Q: The target is a protease inhibitor I42 family protein from Gammaproteobacteria, and the binder is an 83-residue minibinder. What does the starting complex look like?
Target sequence: MSSRQMPFWVLQACLVTVAACAAKKPLPPAPEPMVVSADRSGADLALVPGQELVIRLPGNPTTGYRWSSFGPTEAVLIATRPAAYERDAGTSRRVGAGGFEIWRFVATRAGTAELRFEYRRPWETGVAPIQVVRYTVSVR
Starting binder: QSLQEQLQQVIRLIRRQIRQLEERMRRQRQRQRRQRQRGQQQSQAQRRQQQQQQRRDQAAYRRLRGQLMYLQEKLRRIRRRQQ

Predicted starting complex, target first:
């Protein structure tokens, strides 16, 4: 009997223990979503990868006006759902009451992009938008 | 980098965030069970802080799951188009 004999169950336990002891490092918590509104137009927004950006744009779809987005390149931000309309809570039962279009994105990787939104009626070609909102987004 | 590669990268990041959040919530439930078993009591301020954190964690979990589902469907559509 040589000094090299070890039971297989001991070797298997060591392998399992090593795999269990290779626990992942604690990762930082998910970053809080950044929420901005139209009053922040022109702002520089600093995000990290995986951070949600929520943009609340005032609107009233009964007027036929809608927000359209221009940029970002998909290298920096990806839309995480279709834009959705939410009425103001205090006026939700009134016909013609306003609310907000909610635009949601997630930061993907490092980079810089400009986001532009235009408030217009989609059928009015050649007509300037009645409102423009812009943000510069930096992802680090 | 293609759109498909970007989607895969952000899906991996969101999955990591979900796993970290699940682990935190699991640890909190285990701490609560041990406290009840030992008969330990919390102050009113500690209870409020714990409840607020639980609400934030549940809201974050729902948000991240929704993001994951939407992006996975977007990735599936891109893959079908390329076949």
């Amino acid at each position: 009997m040589s000094s090299r004999q070890m039971p297989f169950w001991v070797l298997q336990a060591c392998l399992v223990t090593v795999a269990a002891c290779a626990a992942k490092k604690p990762l930082p918590p998910a970053p809080e979503p950044m929420v901005v509104s139209a009053d922040r137009s022109g702002a520089d927004l600093a995000l990290v990868p995986g951070q949600e950006l929520v943009i609340r744009l005032p609107g009233n779809p009964t007027t036929g006006y809608r927000w359209s987005s221009f940029g970002p390149t998909e290298a920096v931000l990806i839309a995480t759902r279709p834009a959705a309309y939410e009425r103001d809570a205090g006026t939700s039962r009134r016909v013609g009451a306003g609310g907000f279009e909610i635009w949601r994105f997630v930061a993907t990787r490092a980079g810089t992009a400009e986001l532009r939104f235009e408030y217009r009626r989609p059928w009015e070609t050649g007509v300037a938008p009645i409102q423009v909102v812009r943000y510069t987004v930096s992802v680090r | 980098q293609s759109l498909q590669e970007q989607l895969q990268q952000v899906i991996r990041l969101i999955r990591r965030q979900i796993r970290q959040l699940e682990e935190r919530m699991r640890r909190q439930r285990q701490r609560q069970r041990r406290q009840r078993q030992r008969g330990q009591q919390q102050s009113q301020a500690q209870r409020r802080q714990q409840q607020q954190q639980q609400r934030r964690d549940q809201a974050a979990y729902r948000r991240l799951r929704g993001q994951l589902m939407y992006l996975q469907e977007k990735l599936r559509r891109i893959r079908r188009r390329q076949q």

A: The contact site combines strand residues G50, E52, L77 to A79, R104, V106 and A107 with loops rich in proline: L27 to P31, P33, P49, A75, V76, T80 to P82, T108 and R109. The binder lays two helices across it. On helix 1, L3, Q6, L7, V10, L13, R16, Q17 and Q20 make contact; on helix 2, R63, Q67 and Y70 do. Every structure and every binding outcome here is computed, not measured, and may be mistaken.

Q: The first step combines Q1M in the leading loop, Q17N on helix 1 and A60S on helix 2. What happens?

A: It underperforms the reference in silico, so the starting design stays. Q1 only grazes the target's R109, Q17 rests against A30, and A60 has no lasting contact. The model gives the variant no dependable pose, so its new contacts can't be read, and the modest old ones don't explain the drop.

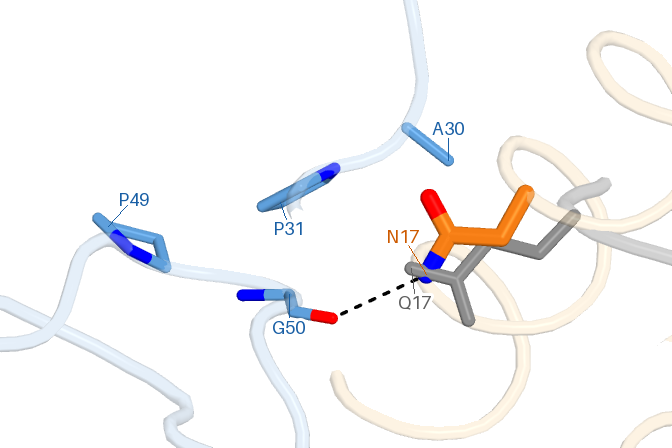
Close-up of Q17N, with the old side chain gray, the new one orange, and the target's A30, P31, P49 and G50 blue. In every panel, a dashed line is a polar contact in that particular model; the text goes by what most predictions agree on, which may be fewer bonds.

Q: Next come Q9I and Q32A on helix 1, with Y70D on helix 2.

A: Predicted affinity is far lower, and the reference is unchanged. Q9 brushes the target's T108 and R109, and Q32 touches nothing steadily. Y70 matters more: its side chain lies against T80, R81 and P82. Aspartate has no aromatic ring to cover that patch, which may contribute, though three substitutions arrive together and the new pose is unreliable.

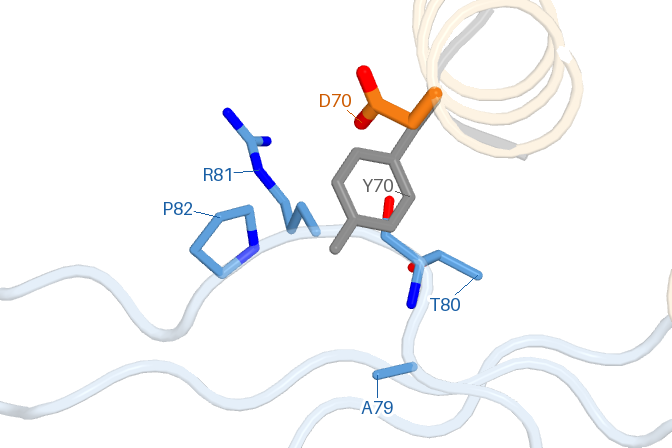
Close-up of Y70D, laid onto the earlier design's pose, beside the target's A79, T80, R81 and P82.

Q: What about two helix 2 substitutions, R63Y and Y70K?

A: This pair is predicted to bind much more weakly, so the reference holds. R63 forms a salt bridge with the target's E52 and also touches P33; tyrosine cannot supply that positive charge. K70 again removes the ring facing T80, R81 and P82. Either loss could hurt, and the step can't separate them. No trustworthy pose shows what replaces them.

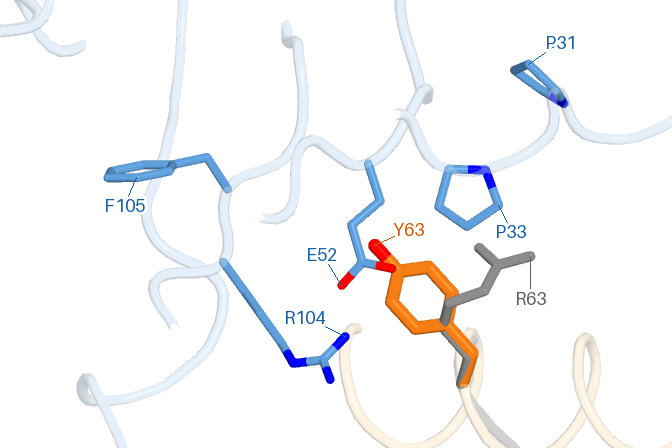
Close-up of R63Y, laid onto the earlier design's pose, beside the target's P31, P33, E52, R104 and F105.

Q: Now helix 1 alone: L7W with R24Q.

A: The variant underperforms by a wide margin in silico, and the reference remains. L7 is a nonpolar contact for the target's I78, while R24 merely skims P29. Tryptophan is also largely nonpolar but much bulkier, so it may not fit the space leucine fills. That is an inference, since the predicted pose is too uncertain to show it.

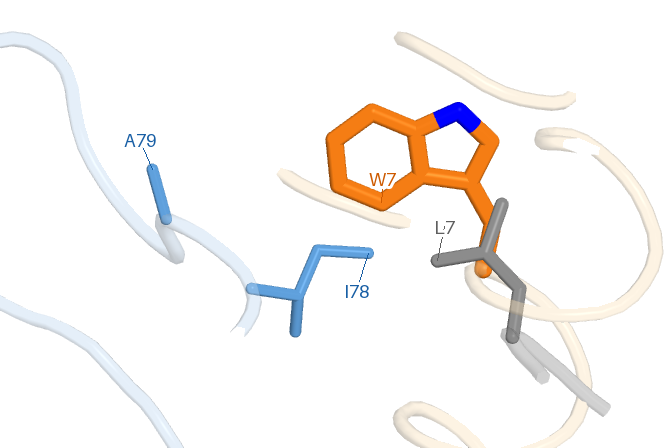
Close-up of L7W beside the target's I78 and A79.

Q: Staying on helix 1, the next step is L13A with Q20M.

A: Predicted affinity falls sharply, and the reference is kept. L13 covers the target's P49, and Q20 lies along L27. Alanine is smaller and probably covers less of the proline. Methionine could still offer L27 a nonpolar surface, but the model doesn't place either new residue with confidence, so the blame can't be divided.

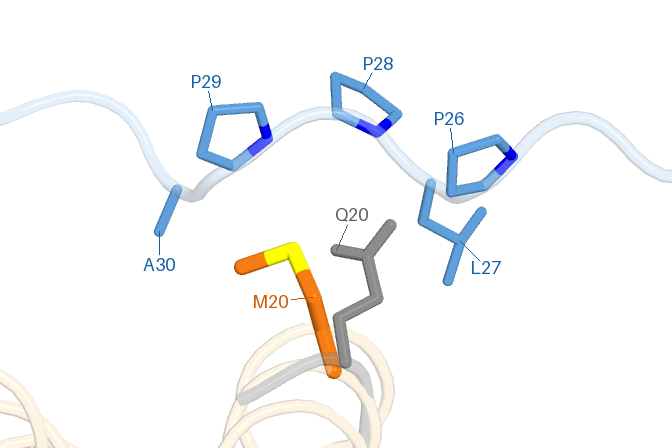
Close-up of Q20M beside the target's P26, L27, P28, P29 and A30.

Q: And R19L on helix 1 with K74F on helix 2?

A: It is predicted to bind far more weakly, leaving the reference as it was. R19 has no steady contact, and the binder's K74 only grazes the target's E74, I78 and A79. Phenylalanine trades a positive charge for a bulky ring, but such slight contacts don't explain so large a loss, and the new pose is unclear.

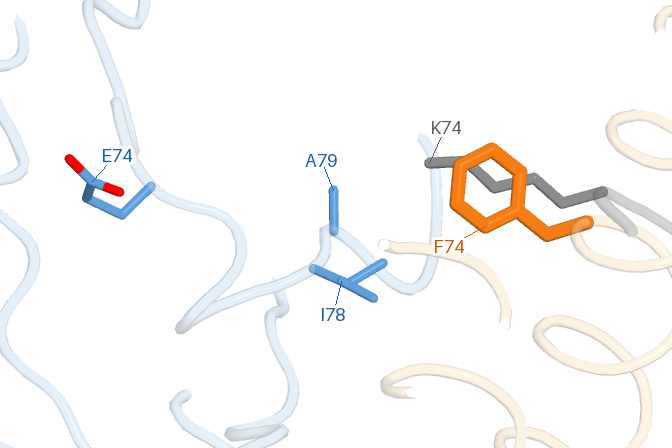
Close-up of K74F beside the target's E74, I78 and A79.

Q: Q17N returns, this time with R27Q on helix 1 and Q67M on helix 2.

A: This combination outperforms the reference in silico and becomes the new reference. N17 keeps the contact with the target's A30 and adds a hydrogen bond to the backbone of G50. Q67 had a hydrogen bond to E52 and lay against T80; M67 gives up the bond but touches E52, T80 and V106. Its nonpolar chain plausibly suits V106. R27 and Q27 both lack steady contacts. The gain belongs to the set, as no substitution is tested alone.

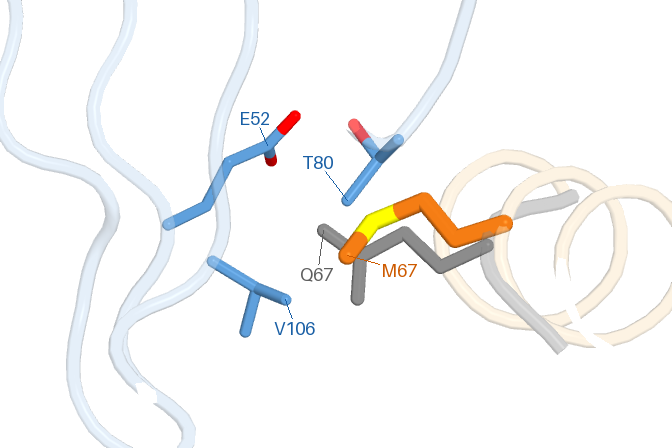
Close-up of Q67M beside the target's E52, T80 and V106.

Q: From that design, helix 1 receives V10A and Q28A.

A: The pair is predicted to bind much more tightly, and it is carried forward as the reference. V10 sits firmly against the target's V106 and T108, whereas A10 only skims them and I78. Position 28 touches nothing before or after. Elsewhere, Q6 now contacts A75 and hydrogen-bonds to the backbone of L77, and L13 reaches T108, while M67 loses V106. The smaller alanine may let its neighbours settle closer, though the share owed to Q28A is unknown.

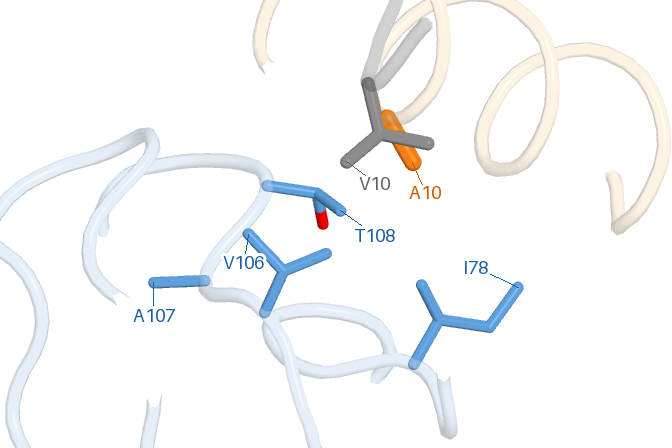
Close-up of V10A beside the target's I78, V106, A107 and T108.

Q: Next are Q8E and R24H, both on helix 1.

A: Predicted affinity is far lower, so the reference stays. Neither position has a steady target contact, before or after. What changes is Q6: its contact and backbone hydrogen bond move from the target's A75 to E74. That shift accompanies the loss, but the contacts don't show why it should be so large.

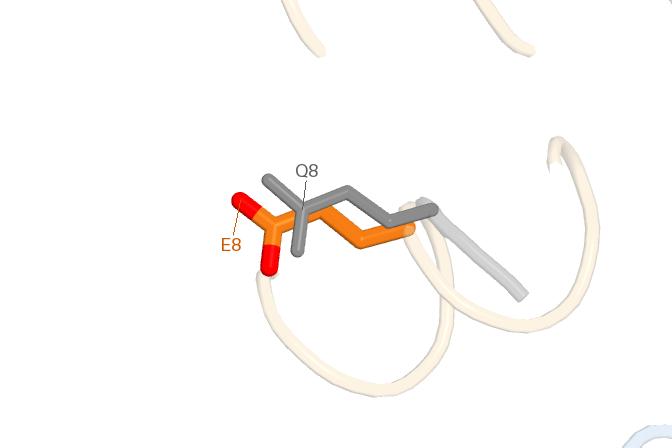
Close-up of Q8E, where no target residue is close enough to be drawn.

Q: R24H appears again, now with Y70D on helix 2.

A: The variant underperforms heavily in silico, and the reference is retained. R24 makes no steady contact, but Y70 still covers the target's T80, R81 and P82. Losing the aromatic ring is again a reasonable suspect, without being an isolated cause. The model offers no reliable pose for D70 or H24.

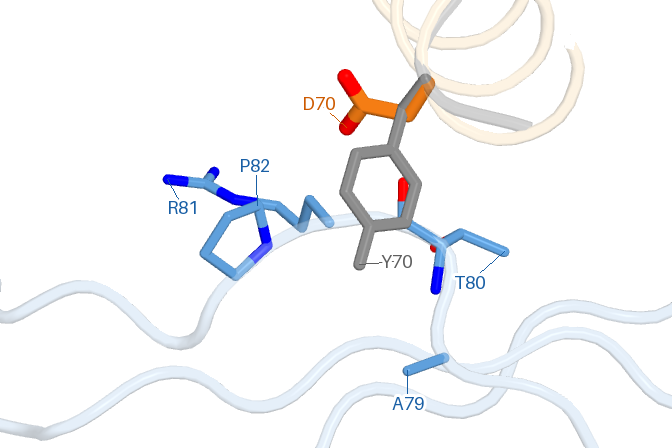
Close-up of Y70D, laid onto the earlier design's pose, beside the target's A79, T80, R81 and P82.

Q: What do L21Q and R33Q on helix 1 do alongside K74R on helix 2?

A: Together they are predicted to bind much more weakly, and the reference doesn't move. None of the three original residues holds a steady target contact. K74R even preserves the positive charge. With no clear new pose, the interface gives no explanation.

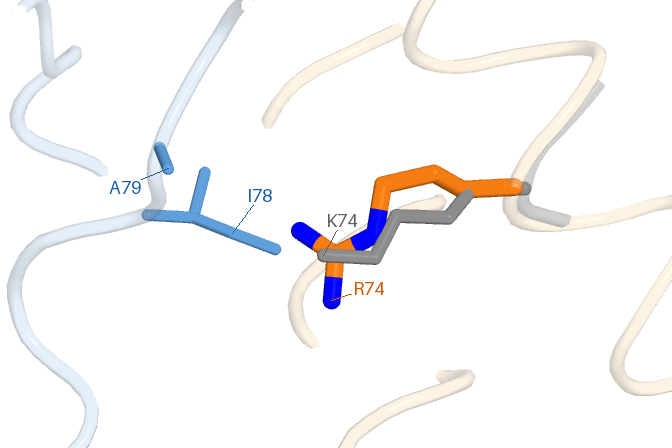
Close-up of K74R, laid onto the earlier design's pose, beside the target's I78 and A79.

Q: K74R also appears with R24H and A60T, which puts two substitutions on helix 2 and one on helix 1.

A: Predicted affinity drops by a large amount, so the reference survives. Once more, all three positions lack steady contacts in the reference, and the variant's placement is unsure. The cause may lie away from the interface, but nothing here identifies it.

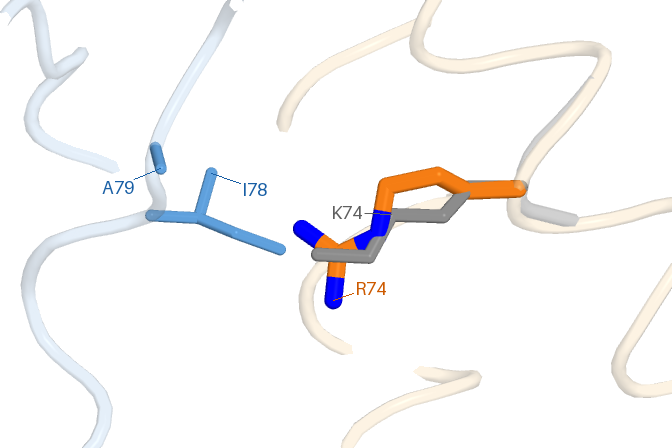
Close-up of K74R, laid onto the earlier design's pose, beside the target's I78 and A79.

Q: Suppose L21Q, R24H and A60T are combined.

A: They underperform in silico, though less severely than many variants, and the reference stays. Here the pose is readable. Q21 hydrogen-bonds to the backbone of the target's A30; H24 does so to that of L27 and touches P28 and P29. Q9 and Q27 also gain backbone bonds. Against this, Q6 loses its hydrogen bond to T108, and Q20 exchanges a bond to the backbone of A30 for one to P29. T60 still touches nothing. More contacts don't bring a better prediction here, and the tally doesn't say why.

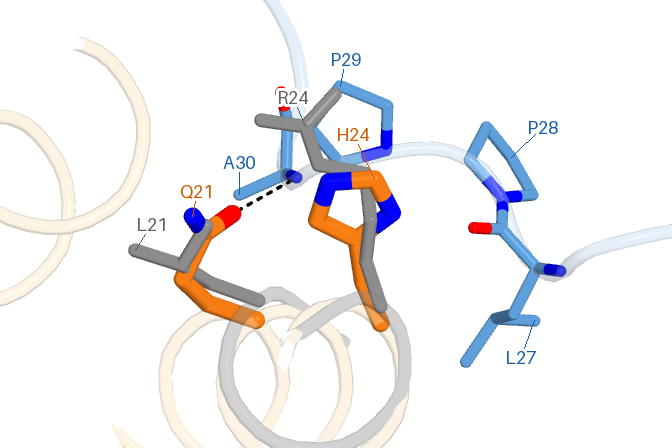
Close-up of R24H and L21Q, with the old binder laid onto the new pose, beside the target's L27, P28, P29 and A30.

Q: Now R16V on helix 1 joins Y70L and L71I on helix 2.

A: This step is predicted to bind far more weakly, and the reference is unchanged. R16 only skims the target's P49. Y70 covers T80, R81 and P82, and L71 also rests on T80. Leucine keeps Y70's nonpolar character but not its aromatic ring, which may matter; L71I could contribute too. The new arrangement isn't predicted clearly.

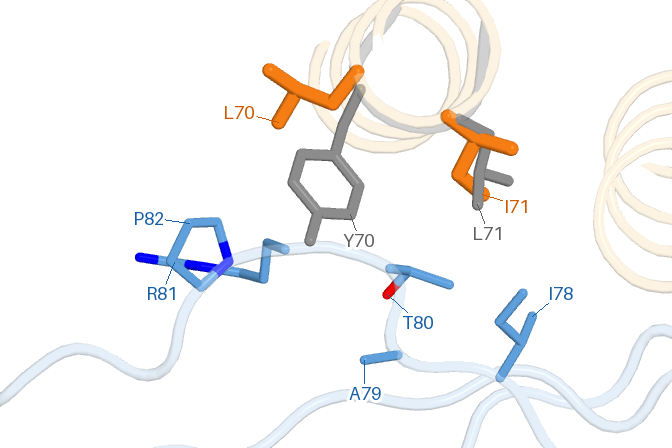
Close-up of Y70L and L71I, laid onto the earlier design's pose, beside the target's I78, A79, T80, R81 and P82.

Q: Three helix 1 contacts change next: Q6K, I14Y and Q20W.

A: Predicted affinity is much lower, and the reference stands. Q6 hydrogen-bonds to the target's T108 and to the backbones of A75 and L77, while touching A75, I78 and T108. I14 meets V106. Q20 lies on L27 and A30 and bonds to the backbones of P28 and A30. Lysine and tryptophan both lack glutamine's amide, so those bonds are probably disrupted, but no dependable pose confirms it or ranks the three changes.

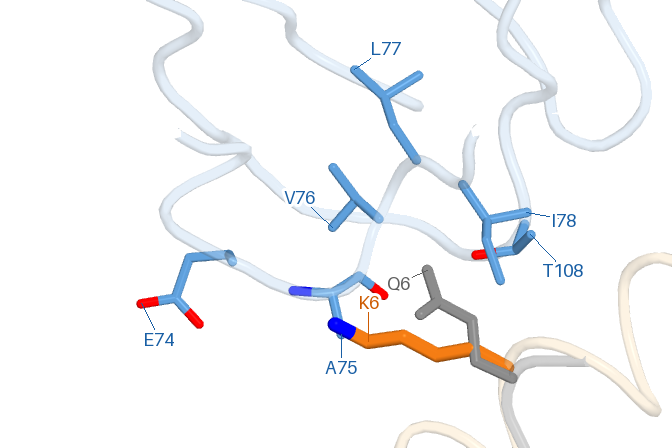
Close-up of Q6K, laid onto the earlier design's pose, beside the target's E74, A75, V76, L77, I78 and T108.

Q: How do L3A and L13V on helix 1 fare with R63H on helix 2?

A: They underperform by a large margin in silico, so the reference remains. L3 barely meets the target's I78, and A3 loses even that. V13 keeps G50 and T108 but drops P49, perhaps because it is smaller. H63 replaces the salt bridge to E52 with a hydrogen bond, touches E52 and R104, and bonds to R81 through its own backbone. Q6 loses its bonds to the backbones of A75 and L77, while Q9 gains R109 and A10 gains I78. The losses can't be weighed separately.

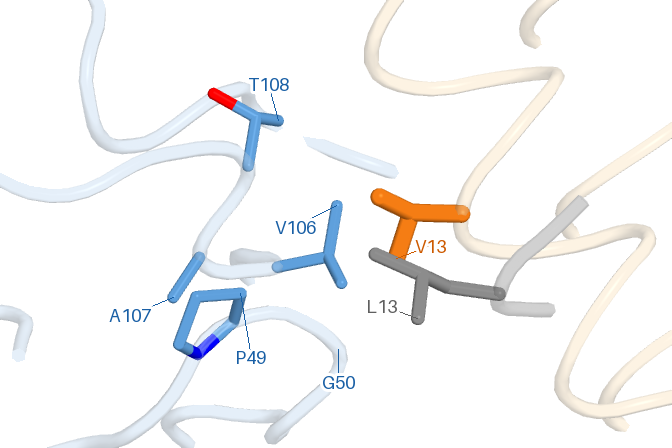
Close-up of L13V beside the target's P49, G50, V106, A107 and T108.

Q: And R24H with R38Q, both on helix 1?

A: The pair is predicted to bind much more weakly, and the reference is kept. Neither position touches the target steadily in either design. Two positive charges may be lost, but the contacts provide no explanation.

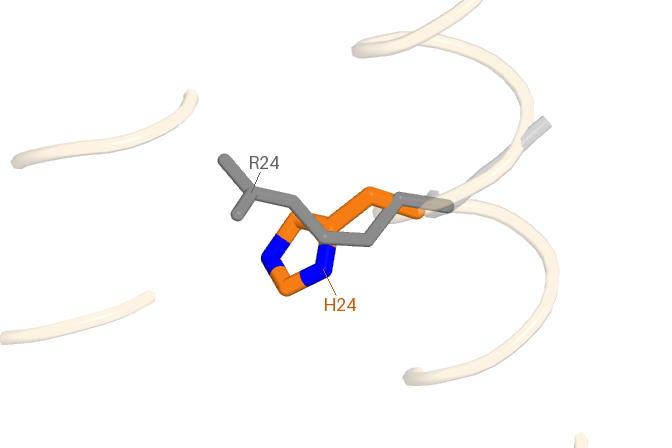
Close-up of R24H, where no target residue is close enough to be drawn.

Q: Next, Q6I and A10H on helix 1 come with L64T on helix 2.

A: Predicted affinity falls steeply, and the reference holds. Isoleucine cannot make the side-chain hydrogen bonds Q6 gives the target's T108 and the backbones of A75 and L77, a likely handicap. A10 lightly touches I78, V106 and T108, where histidine is larger, and L64 just grazes E52. The variant's pose is too uncertain to separate these effects.

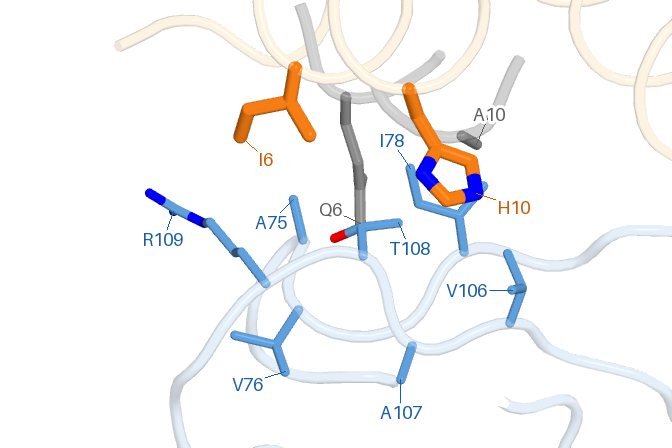
Close-up of Q6I and A10H beside the target's A75, V76, I78, V106, A107, T108 and R109.

Q: Then L3I and Q9N on helix 1, with R63K on helix 2.

A: This variant is predicted to bind far more weakly, so the reference stays as it is. L3 grazes the target's I78, Q9 rests on T108, and R63 pairs with E52 despite sitting near the like-charged R104. Lysine keeps the positive charge, so loss of charge cannot account for this result. No reliable pose reveals what does.

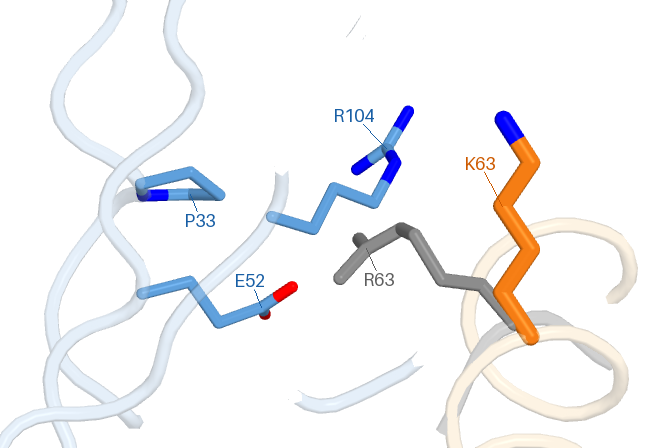
Close-up of R63K, laid onto the earlier design's pose, beside the target's P33, E52 and R104.

Q: Which design is the overall best?

A: It is the one carrying V10A, Q17N, R27Q, Q28A and Q67M, and it is predicted to bind far more tightly than the starting design.
Final binder: QSLQEQLQQAIRLIRRNIRQLEERMRQARQRQRRQRQRGQQQSQAQRRQQQQQQRRDQAAYRRLRGMLMYLQEKLRRIRRRQQ

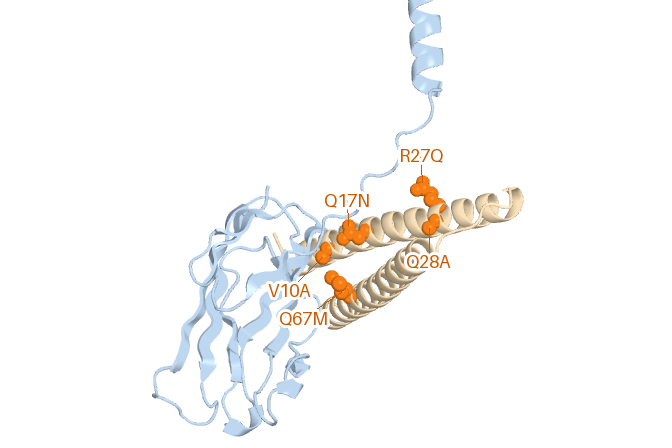
The whole final complex, with the target pale blue, the binder pale orange, and the side chains that differ from the start shown as orange spheres.

Q: What, then, does this target want from a binder?

A: The predictions favor a polar side chain at position 6 that can hydrogen-bond to the target's T108 and the backbones of A75 and L77; neither lysine nor isoleucine appears in a successful step. Position 20 likewise favors glutamine, near L27 to A30, over methionine or tryptophan. Around these, nonpolar residues suit L7 against I78, L13 against P49, G50 and T108, and I14 against V106. Small alanine at 10 and asparagine at 17 belong to improving sets, although Q17N also appears in a losing one.

On helix 2, the predictions favor arginine at 63 beside E52, methionine at 67 against E52 and T80, and tyrosine at 70 over T80, R81 and P82. Aspartate, lysine and leucine at 70 all accompany large losses, as do tyrosine, histidine and lysine at 63. Those substitutions always come with others, so these are preferences, not proven rules.

It also seems wise to avoid casual changes away from the contacts. Steps with R24H, A60T or K74R all do worse, yet R27Q and Q28A sit in improving sets. A position that touches nothing is not necessarily free to change, and extra contacts alone do not guarantee a better prediction.